An isoleucine on one strand of the target, a thioredoxin domain-containing protein, offers a binder both a hydrophobic side chain and a backbone available for hydrogen bonding. Around it lie helices and loops that mix nonpolar and charged groups. The binder is a nanobody, numbered sequentially along its chain, as is the target. All structures and outcomes here come from computation, and none has been measured in the laboratory.

Target sequence: MFTAIQDMDFRSTVQSLETGVIIFVKKLCPHCKNMLKVLEKFQAIIPGVPVFTVDSEECPNSMDLAGVERVPTVCVVKKGEISAQKNGLMNPREMAAFYEAA

Starting nanobody: EVQLVESGGGLVQPGGSLRLSCAASGSISGFLISAWYRQAPGKGRELVAGITSTDFTRYADSVKGRFTISRDNAKNTLYLQMNSLRPEDTAVYYCAFNPRLVMRPEYFDYWGQGTLVTVSS

Computed backbone of the complex, before any changes:
């Protein structure tokens, strides 16, 4: 559904983005699955924002570069840098507000 | 290990200009984010401007159109050109460098000691 970023591509992907959302996830993670569904609804609220996934278990360098320690964590990218991040769950309206305030 | 030396602060009249410099003791090309922060008396430290290693720039709303951030990797120097200065720009200005992709002050590992800018008649 969403594009998965490999560990070796994380830095260049973030730095190339004018805007975007990146979610850190892992396998067998019910909260991650719930937040992914929230991001699908978020895209309907704010169309044109690309959403990416990072597997935290396969991408330790991505975790370090983003300062992420727990999943799910949503990062908002604006102008090639992570401007906001939040661990845990949000509903779609909270996610849209989080994105706009970033 | 990397040491940062800010310069260019001082007293200036409203409407004036200053150019701040932040010279690094080592290469700054490995830092993914570089920024200027400022702290006015009695207030918290706030982002003024940031620049990524790929030349994306970000500015606080209060300085857009008046301030320009730039860097020169060959000289290991970060700059802040401040034009049309206002009394509310009075603050201690700090340069900061970050090896991560996060533009938040708690993730910056390297900070200068600050240079005072005073804008007053």

That isoleucine is the target's I82. In the starting design, the binder's CDR3 loop makes backbone hydrogen bonds to it through L101 and M103, while L101 also lies against the target helix bearing F10, R11, V14 and Q15. The binder's CDR2 reaches target Q15 and the stretch from K79 to E81. Each trial alters the current lead, the best design so far, and is compared with it.

## Trial 1: positions 56, 103 and 107

With F56->S, M103->R and Y107->F, predicted binding is improved. In CDR2, F56 rested against target K79 and G80, whereas the small serine hydrogen-bonds to the K79 backbone. In CDR3, R103 keeps methionine's packing on target E81 and backbone bond to I82, and adds a salt bridge to E81. F107 covers target G67 as tyrosine did, and binder L101 gains packing on target L65. The new polar contacts plausibly help, though no substitution is isolated. All three pass into the current lead.

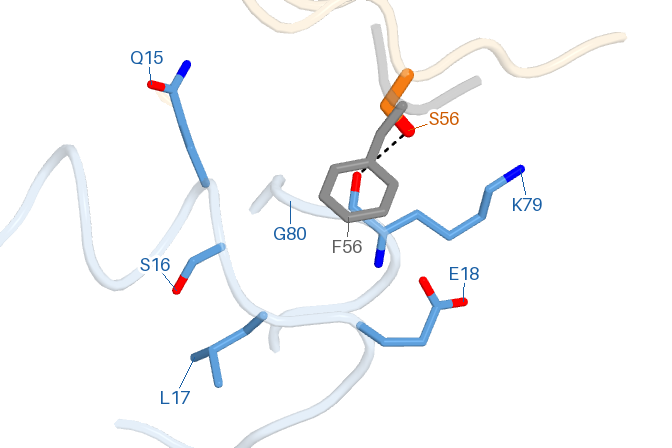
F56->S near target K79 and G80, with the old side chain in gray, the new one in orange and target residues in blue. Throughout, dashed lines are the polar contacts of just the one model drawn; a bond that most other predictions lack is treated as absent in the text.

## Trial 2: positions 101, 102 and 107

Combining L101->G, V102->N and F107->N in CDR3 is computed to be highly unfavorable, and no reliable binding pose emerges. In the current lead, L101 nestles among target F10, V14, Q15 and L65, V102 meets A66 and I82, and F107 covers G67. Glycine has no side chain and asparagine is polar, so the likely cause is a collective loss of hydrophobic packing.

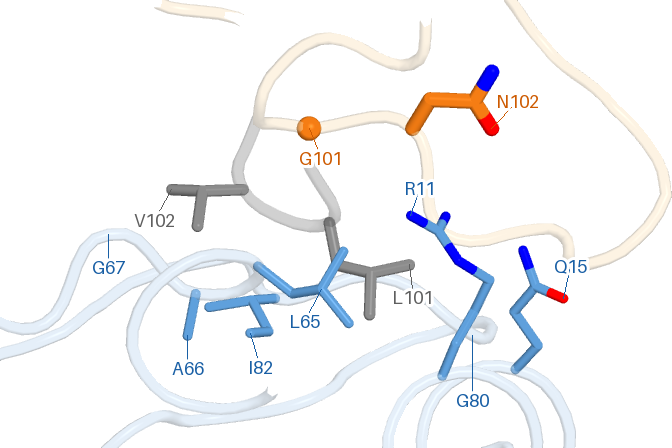
L101->G and V102->N with target Q15, L65, A66 and I82.

## Trial 3: position 58

R58->N leaves predicted binding essentially unchanged. This CDR2 arginine packed against target E81 and formed a salt bridge with it, while the shorter, neutral asparagine only grazes K79 and E81. The bridge appears dispensable, perhaps because binder R103 already pairs with the same glutamate. The current lead keeps R58.

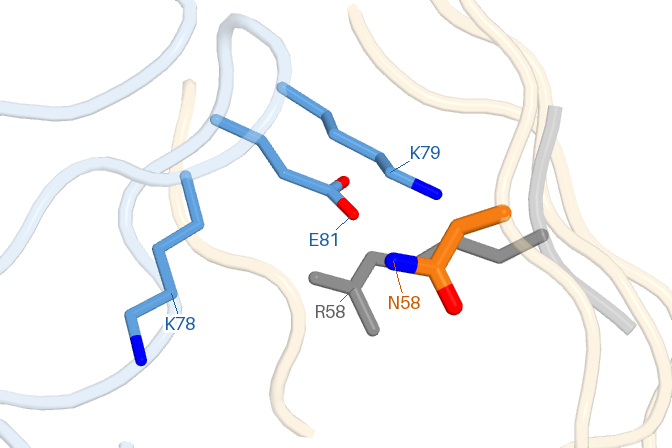
R58->N beside target K79 and E81.

## Trial 4: positions 32, 58 and 101

The variant carrying L32->P, R58->S and L101->G comes out far behind in the prediction, with no trustworthy placement on the target. It gives up the CDR1 leucine that leaned on target R11, the arginine paired with E81, and the CDR3 leucine set against the helices. Since trial 3 tolerates losing the arginine, suspicion falls on the leucines, or on proline's restriction of the CDR1 backbone.

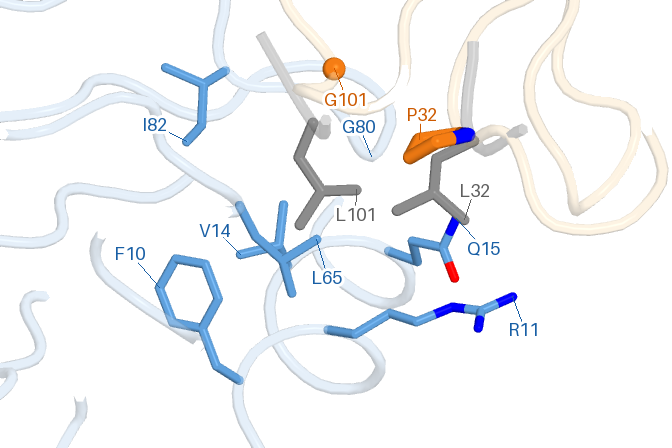
L101->G and L32->P overlaid on the earlier design's pose, with target F10, R11, V14 and L65.

## Trial 5: position 99

P99->R is expected to give a stronger binder. Both proline and arginine at this CDR3 position make only glancing contact with target L65, so the contacts do not explain the gain. Removing proline's ring may let the loop settle more comfortably, but that is conjecture. R99 joins the current lead.

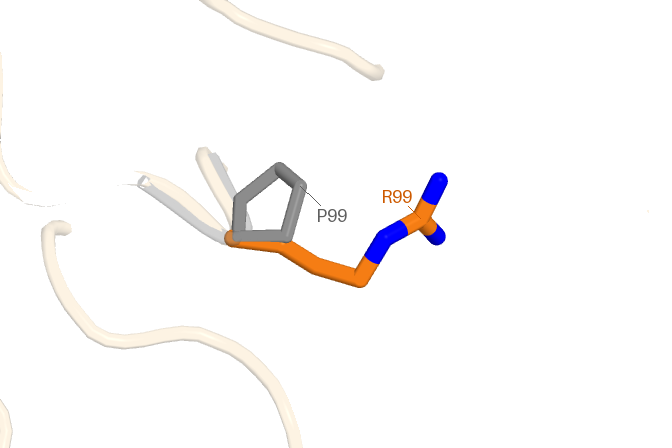
P99->R, with no target residue close enough to be drawn.

## Trial 6: positions 100, 101 and 104

After R100->I, L101->G and R104->H, predicted binding is sharply reduced and the pose is uncertain. In the current lead, R100 forms a salt bridge with target D64, hydrogen-bonds to its backbone and packs against D64 and L65, while R104 hydrogen-bonds to target Q85. Isoleucine cannot supply those polar bonds, histidine has less reach than arginine, and glycine removes the leucine's packing. Any of these CDR3 changes could contribute.

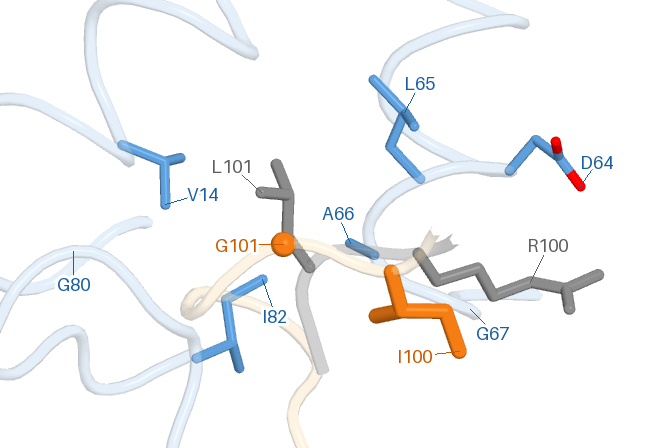
L101->G and R100->I overlaid on the earlier design's pose, with target V14, D64, L65 and I82.

## Trial 7: position 54

T54->G comes out behind in the prediction. The CDR2 threonine packed against target Q15, which glycine scarcely reaches. Because the substitution stands alone, it suggests that even this modest side-chain contact is useful, although glycine may also loosen the loop. T54 stays.

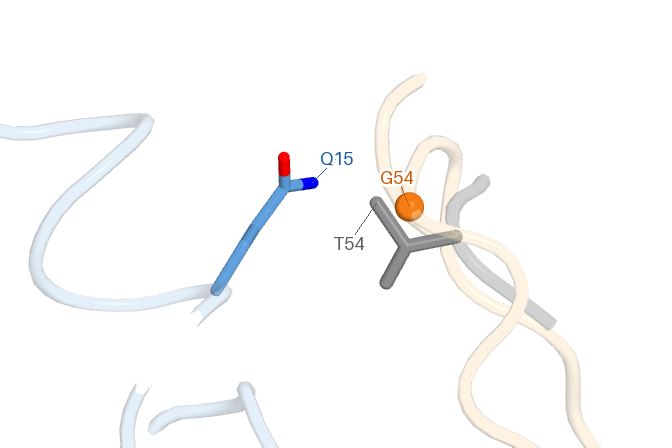
T54->G next to target Q15.

## Trial 8: positions 54, 58 and 108

Together, T54->G, R58->N and F108->Y are computed to be unfavorable. Packing on target Q15 fades again, the bridge from position 58 to E81 goes, and neither aromatic residue at CDR3 position 108 holds a steady target contact. Binder T52 gains packing on E81, but S56 loses its bond to K79 and L101 its packing on L65. In light of trials 3 and 7, T54->G is the likeliest cause.

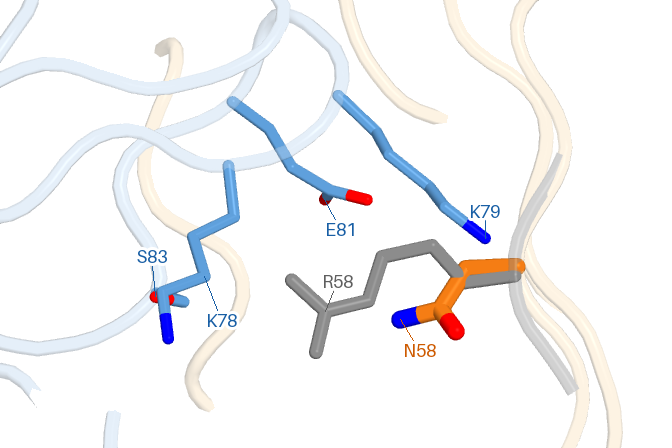
R58->N with target K78, K79, E81 and S83.

## Trial 9: positions 100, 101 and 104

R100->M, L101->M and R104->Y yield what is expected to be a much weaker binder, without a dependable pose. Methionine at 100 retains a long chain but no charge for target D64, and tyrosine would present a very different group to Q85. Methionine at 101 is still hydrophobic, but lacks leucine's branched shape. Retaining nonpolar character there is evidently not enough to sustain this combination.

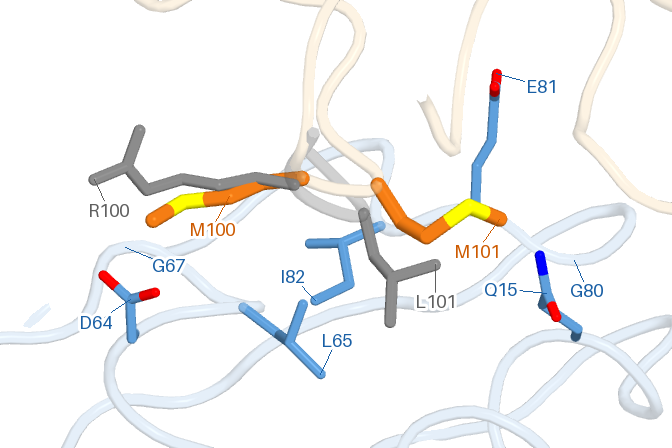
L101->M and R100->M overlaid on the earlier design's pose, with target Q15, D64, L65 and I82.

## Trial 10: positions 56, 101 and 102

Predicted binding falls steeply with S56->D, L101->F and V102->F, and the model cannot place the binder with confidence. The replaced leucine and valine both sit against the target close to I82, where adjacent phenyl rings may be too bulky for the backbones to pair. Aspartate also replaces the hydroxyl suited to bonding with the target's K79 backbone, so crowding is only one possible explanation.

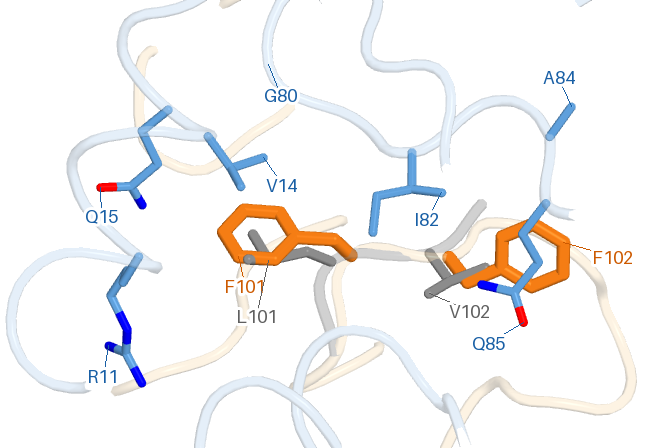
L101->F and V102->F with target V14, Q15, I82 and Q85.

## Trial 11: position 100

On its own, R100->E is computed to be strongly unfavorable. Glutamate still packs against target L65, but the salt bridge, hydrogen bond and packing with D64 all disappear, and binder L101 loses its own packing on L65. A negative charge now sits where a positive one complemented the target's aspartate, so repulsion probably compounds the lost bonds.

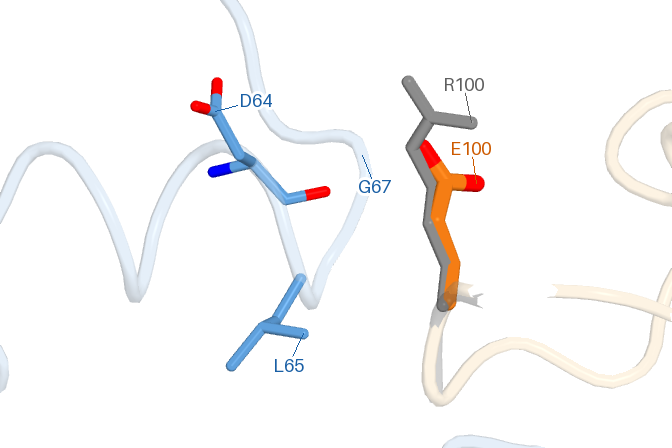
R100->E near target D64, L65 and G67.

## Trial 12: positions 100, 101 and 107

With R100->K, L101->N and F107->W, the design lands far behind in the prediction and has no well-defined pose. Lysine preserves the charge facing target D64, though it lacks arginine's broad hydrogen-bonding group. Asparagine brings a polar amide to the largely nonpolar patch at F10, V14 and L65, and tryptophan adds bulk over G67. Whether lysine alone would serve remains open.

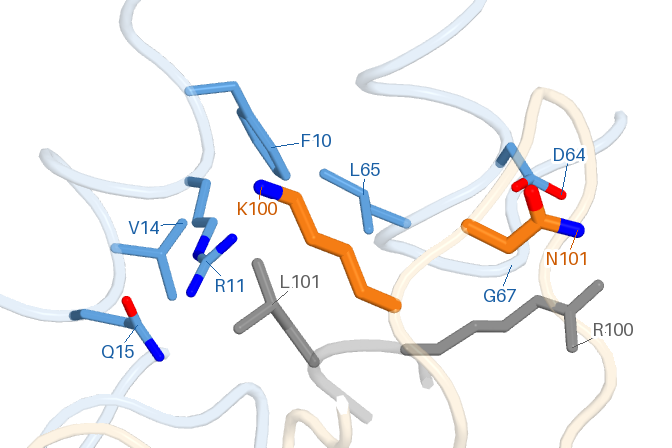
L101->N and R100->K overlaid on the earlier design's pose, with target F10, V14, D64 and L65.

## Trial 13: position 100

R100->D greatly reduces predicted binding, leaving no credible pose. Aspartate is acidic like the glutamate of trial 11, and shorter still, so it offers neither arginine's charge pairing with target D64 nor its reach along L65. These single substitutions both argue that this part of the target disfavors an acidic partner.

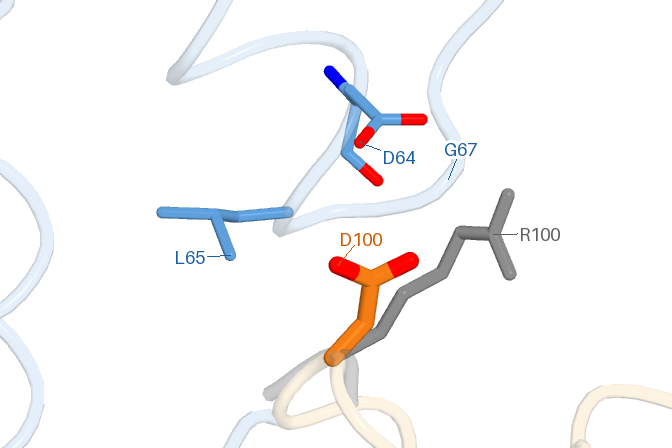
R100->D overlaid on the earlier design's pose, with target D64, L65 and G67.

## Trial 14: position 56

The S56->L variant is expected to be a weaker binder. Leucine cannot reproduce serine's hydrogen bond to the target's K79 backbone and merely brushes Q15, K79 and G80. Binder T52 gains packing on E81, while R58 loses packing on E81 and R100 on D64. The target loop seems better served by a small hydrogen-bond donor than by nonpolar bulk, and S56 is retained.

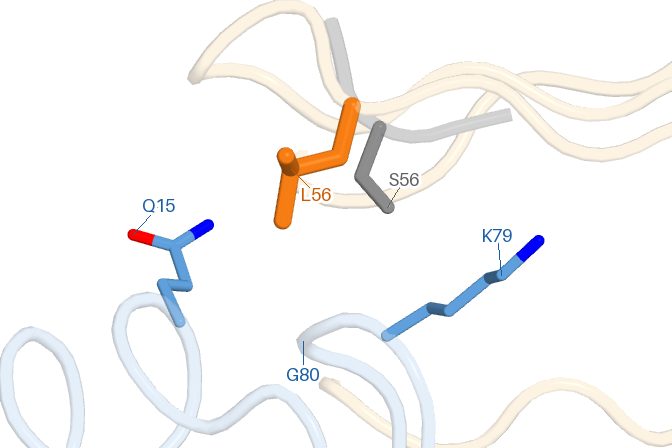
S56->L with target Q15, K79 and G80.

## Trial 15: positions 34, 58 and 105

S34->T, R58->N and P105->E together come out ahead in the prediction. Neither position 34 in CDR1 nor 105 in CDR3 touches the target steadily, before or after. N58 gives up arginine's packing on target K79 and E81 and its salt bridge, while binder T52 gains packing on E81. These contacts hardly account for the gain. Since R58->N alone was neutral in an earlier design, the other substitutions may act through loop shape. All three enter the current lead.

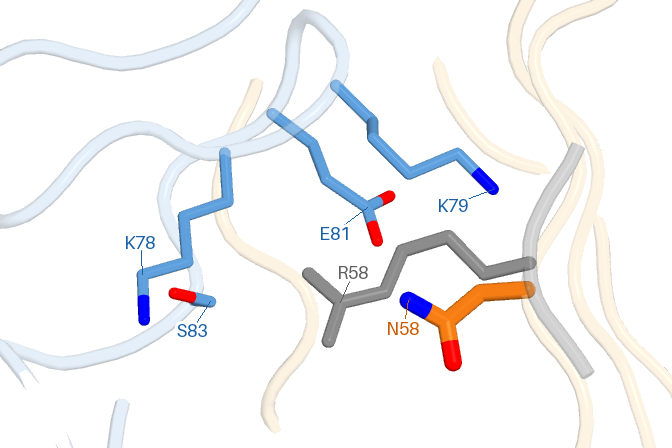
R58->N alongside target K78, K79, E81 and S83.

## Trial 16: positions 53, 56 and 58

Introducing S53->L, S56->E and N58->S into CDR2 lowers predicted binding by a wide margin. L53 trades serine's hydrogen bond to target Q15 for a faint touch on R11. E56 loses the bond to the K79 backbone, S58 has no steady contact, and binder T54 no longer packs on Q15. The larger side chains at 53 and 56 may displace a loop that relied on short polar contacts.

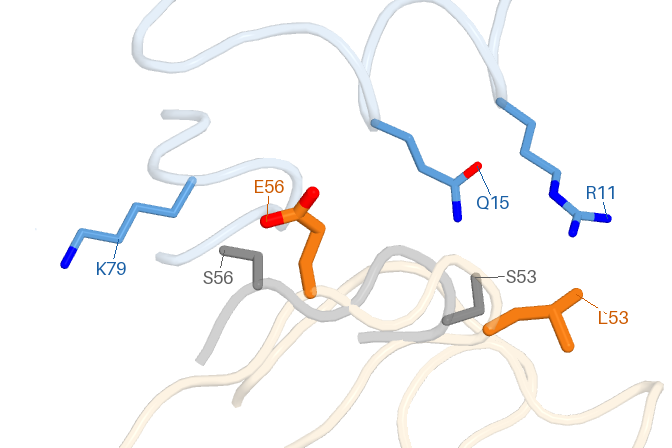
S53->L and S56->E with target R11, Q15 and K79.

## Trial 17: positions 53, 57 and 101

The set S53->G, T57->I and L101->Q is computed to be very unfavorable, and no convincing pose is found. Glycine removes the hydroxyl that bonded to target Q15, and glutamine puts a polar group where leucine met F10, V14 and L65. Binder T57 bonded to target K79 through its backbone, which isoleucine could in principle still do, so the other changes are more obvious suspects.

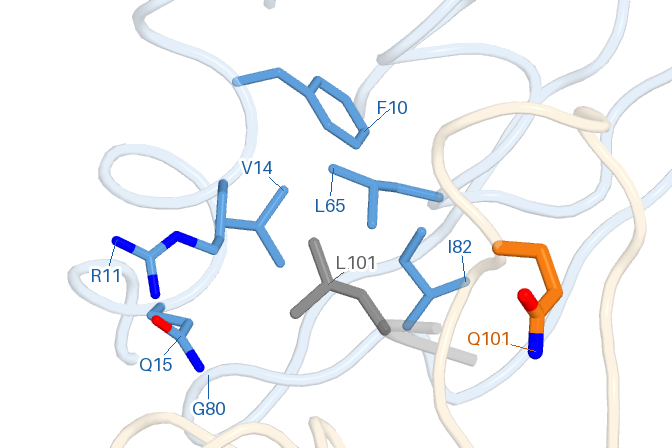
L101->Q overlaid on the earlier design's pose, with target F10, V14, Q15 and L65.

## Trial 18: positions 54, 102 and 107

Predicted binding is about the same with T54->V, V102->T and F107->L. V54 still packs against target Q15, and L107 against G67. T102 keeps valine's packing on A66 and I82 and hydrogen-bonds to Q85 instead of packing on it. Binder R103 gains contact with S83, while T52 loses E81 and R104 its bond to Q85. Threonine and valine have similar shapes, which probably explains the tolerance, though small effects could cancel. The current lead stands.

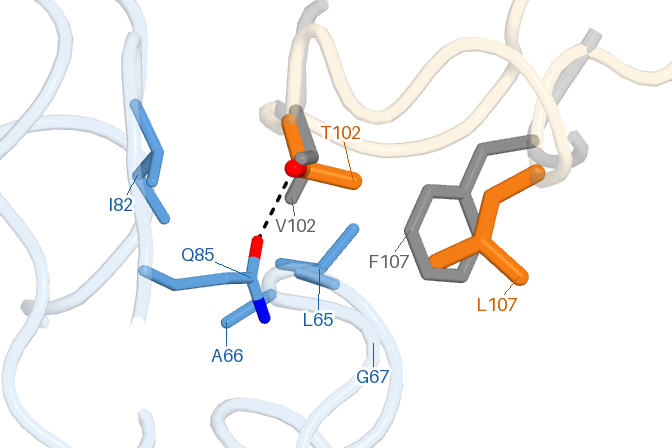
V102->T and F107->L with target A66, G67, I82 and Q85.

## The resulting design and its site

The best design overall is that of trial 15, carrying S34->T, F56->S, R58->N, P99->R, M103->R, P105->E and Y107->F. Its predicted binding is greatly improved over the start, and its interface is modelled with confidence.

Final nanobody: EVQLVESGGGLVQPGGSLRLSCAASGSISGFLITAWYRQAPGKGRELVAGITSTDSTNYADSVKGRFTISRDNAKNTLYLQMNSLRPEDTAVYYCAFNRRLVRREEFFDYWGQGTLVTVSS

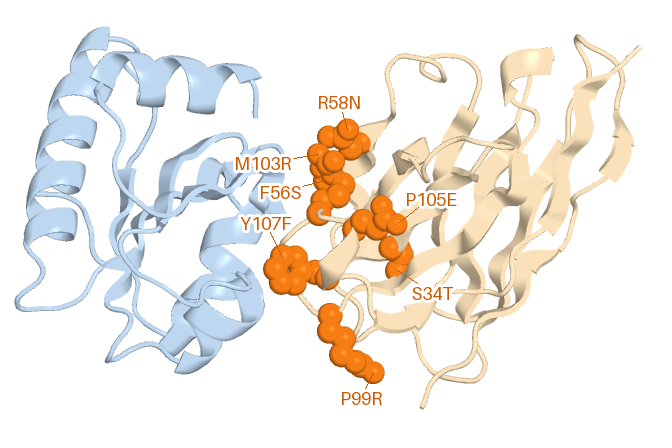
The final complex, with the target in pale blue, the binder in pale orange and side chains that differ from the start as orange spheres.

The predictions favor a CDR3 that pairs its backbone with target I82 and L65 and sets a leucine at 101 against F10, R11, V14, Q15 and L65. Every variant lacking that leucine falls far behind, although each also carries other substitutions. The most direct evidence supports arginine at 100, facing target D64. The favored loop also has a compact, branched residue at 102, arginine at 103 for target E81, and a hydrophobic side chain at 107 over G67. Arginine in place of proline at 99 is favored for reasons the contacts do not reveal.

In CDR2, the predictions favor small hydroxyl-bearing residues at 53 and 56, for target Q15 and the K79 backbone, and a short branched side chain at 54 against Q15. A salt bridge from 58 appears optional. They disfavor an acid at 100, glycine at 54, leucine at 56, and combinations that shrink, enlarge or add polarity to the leucine at 101.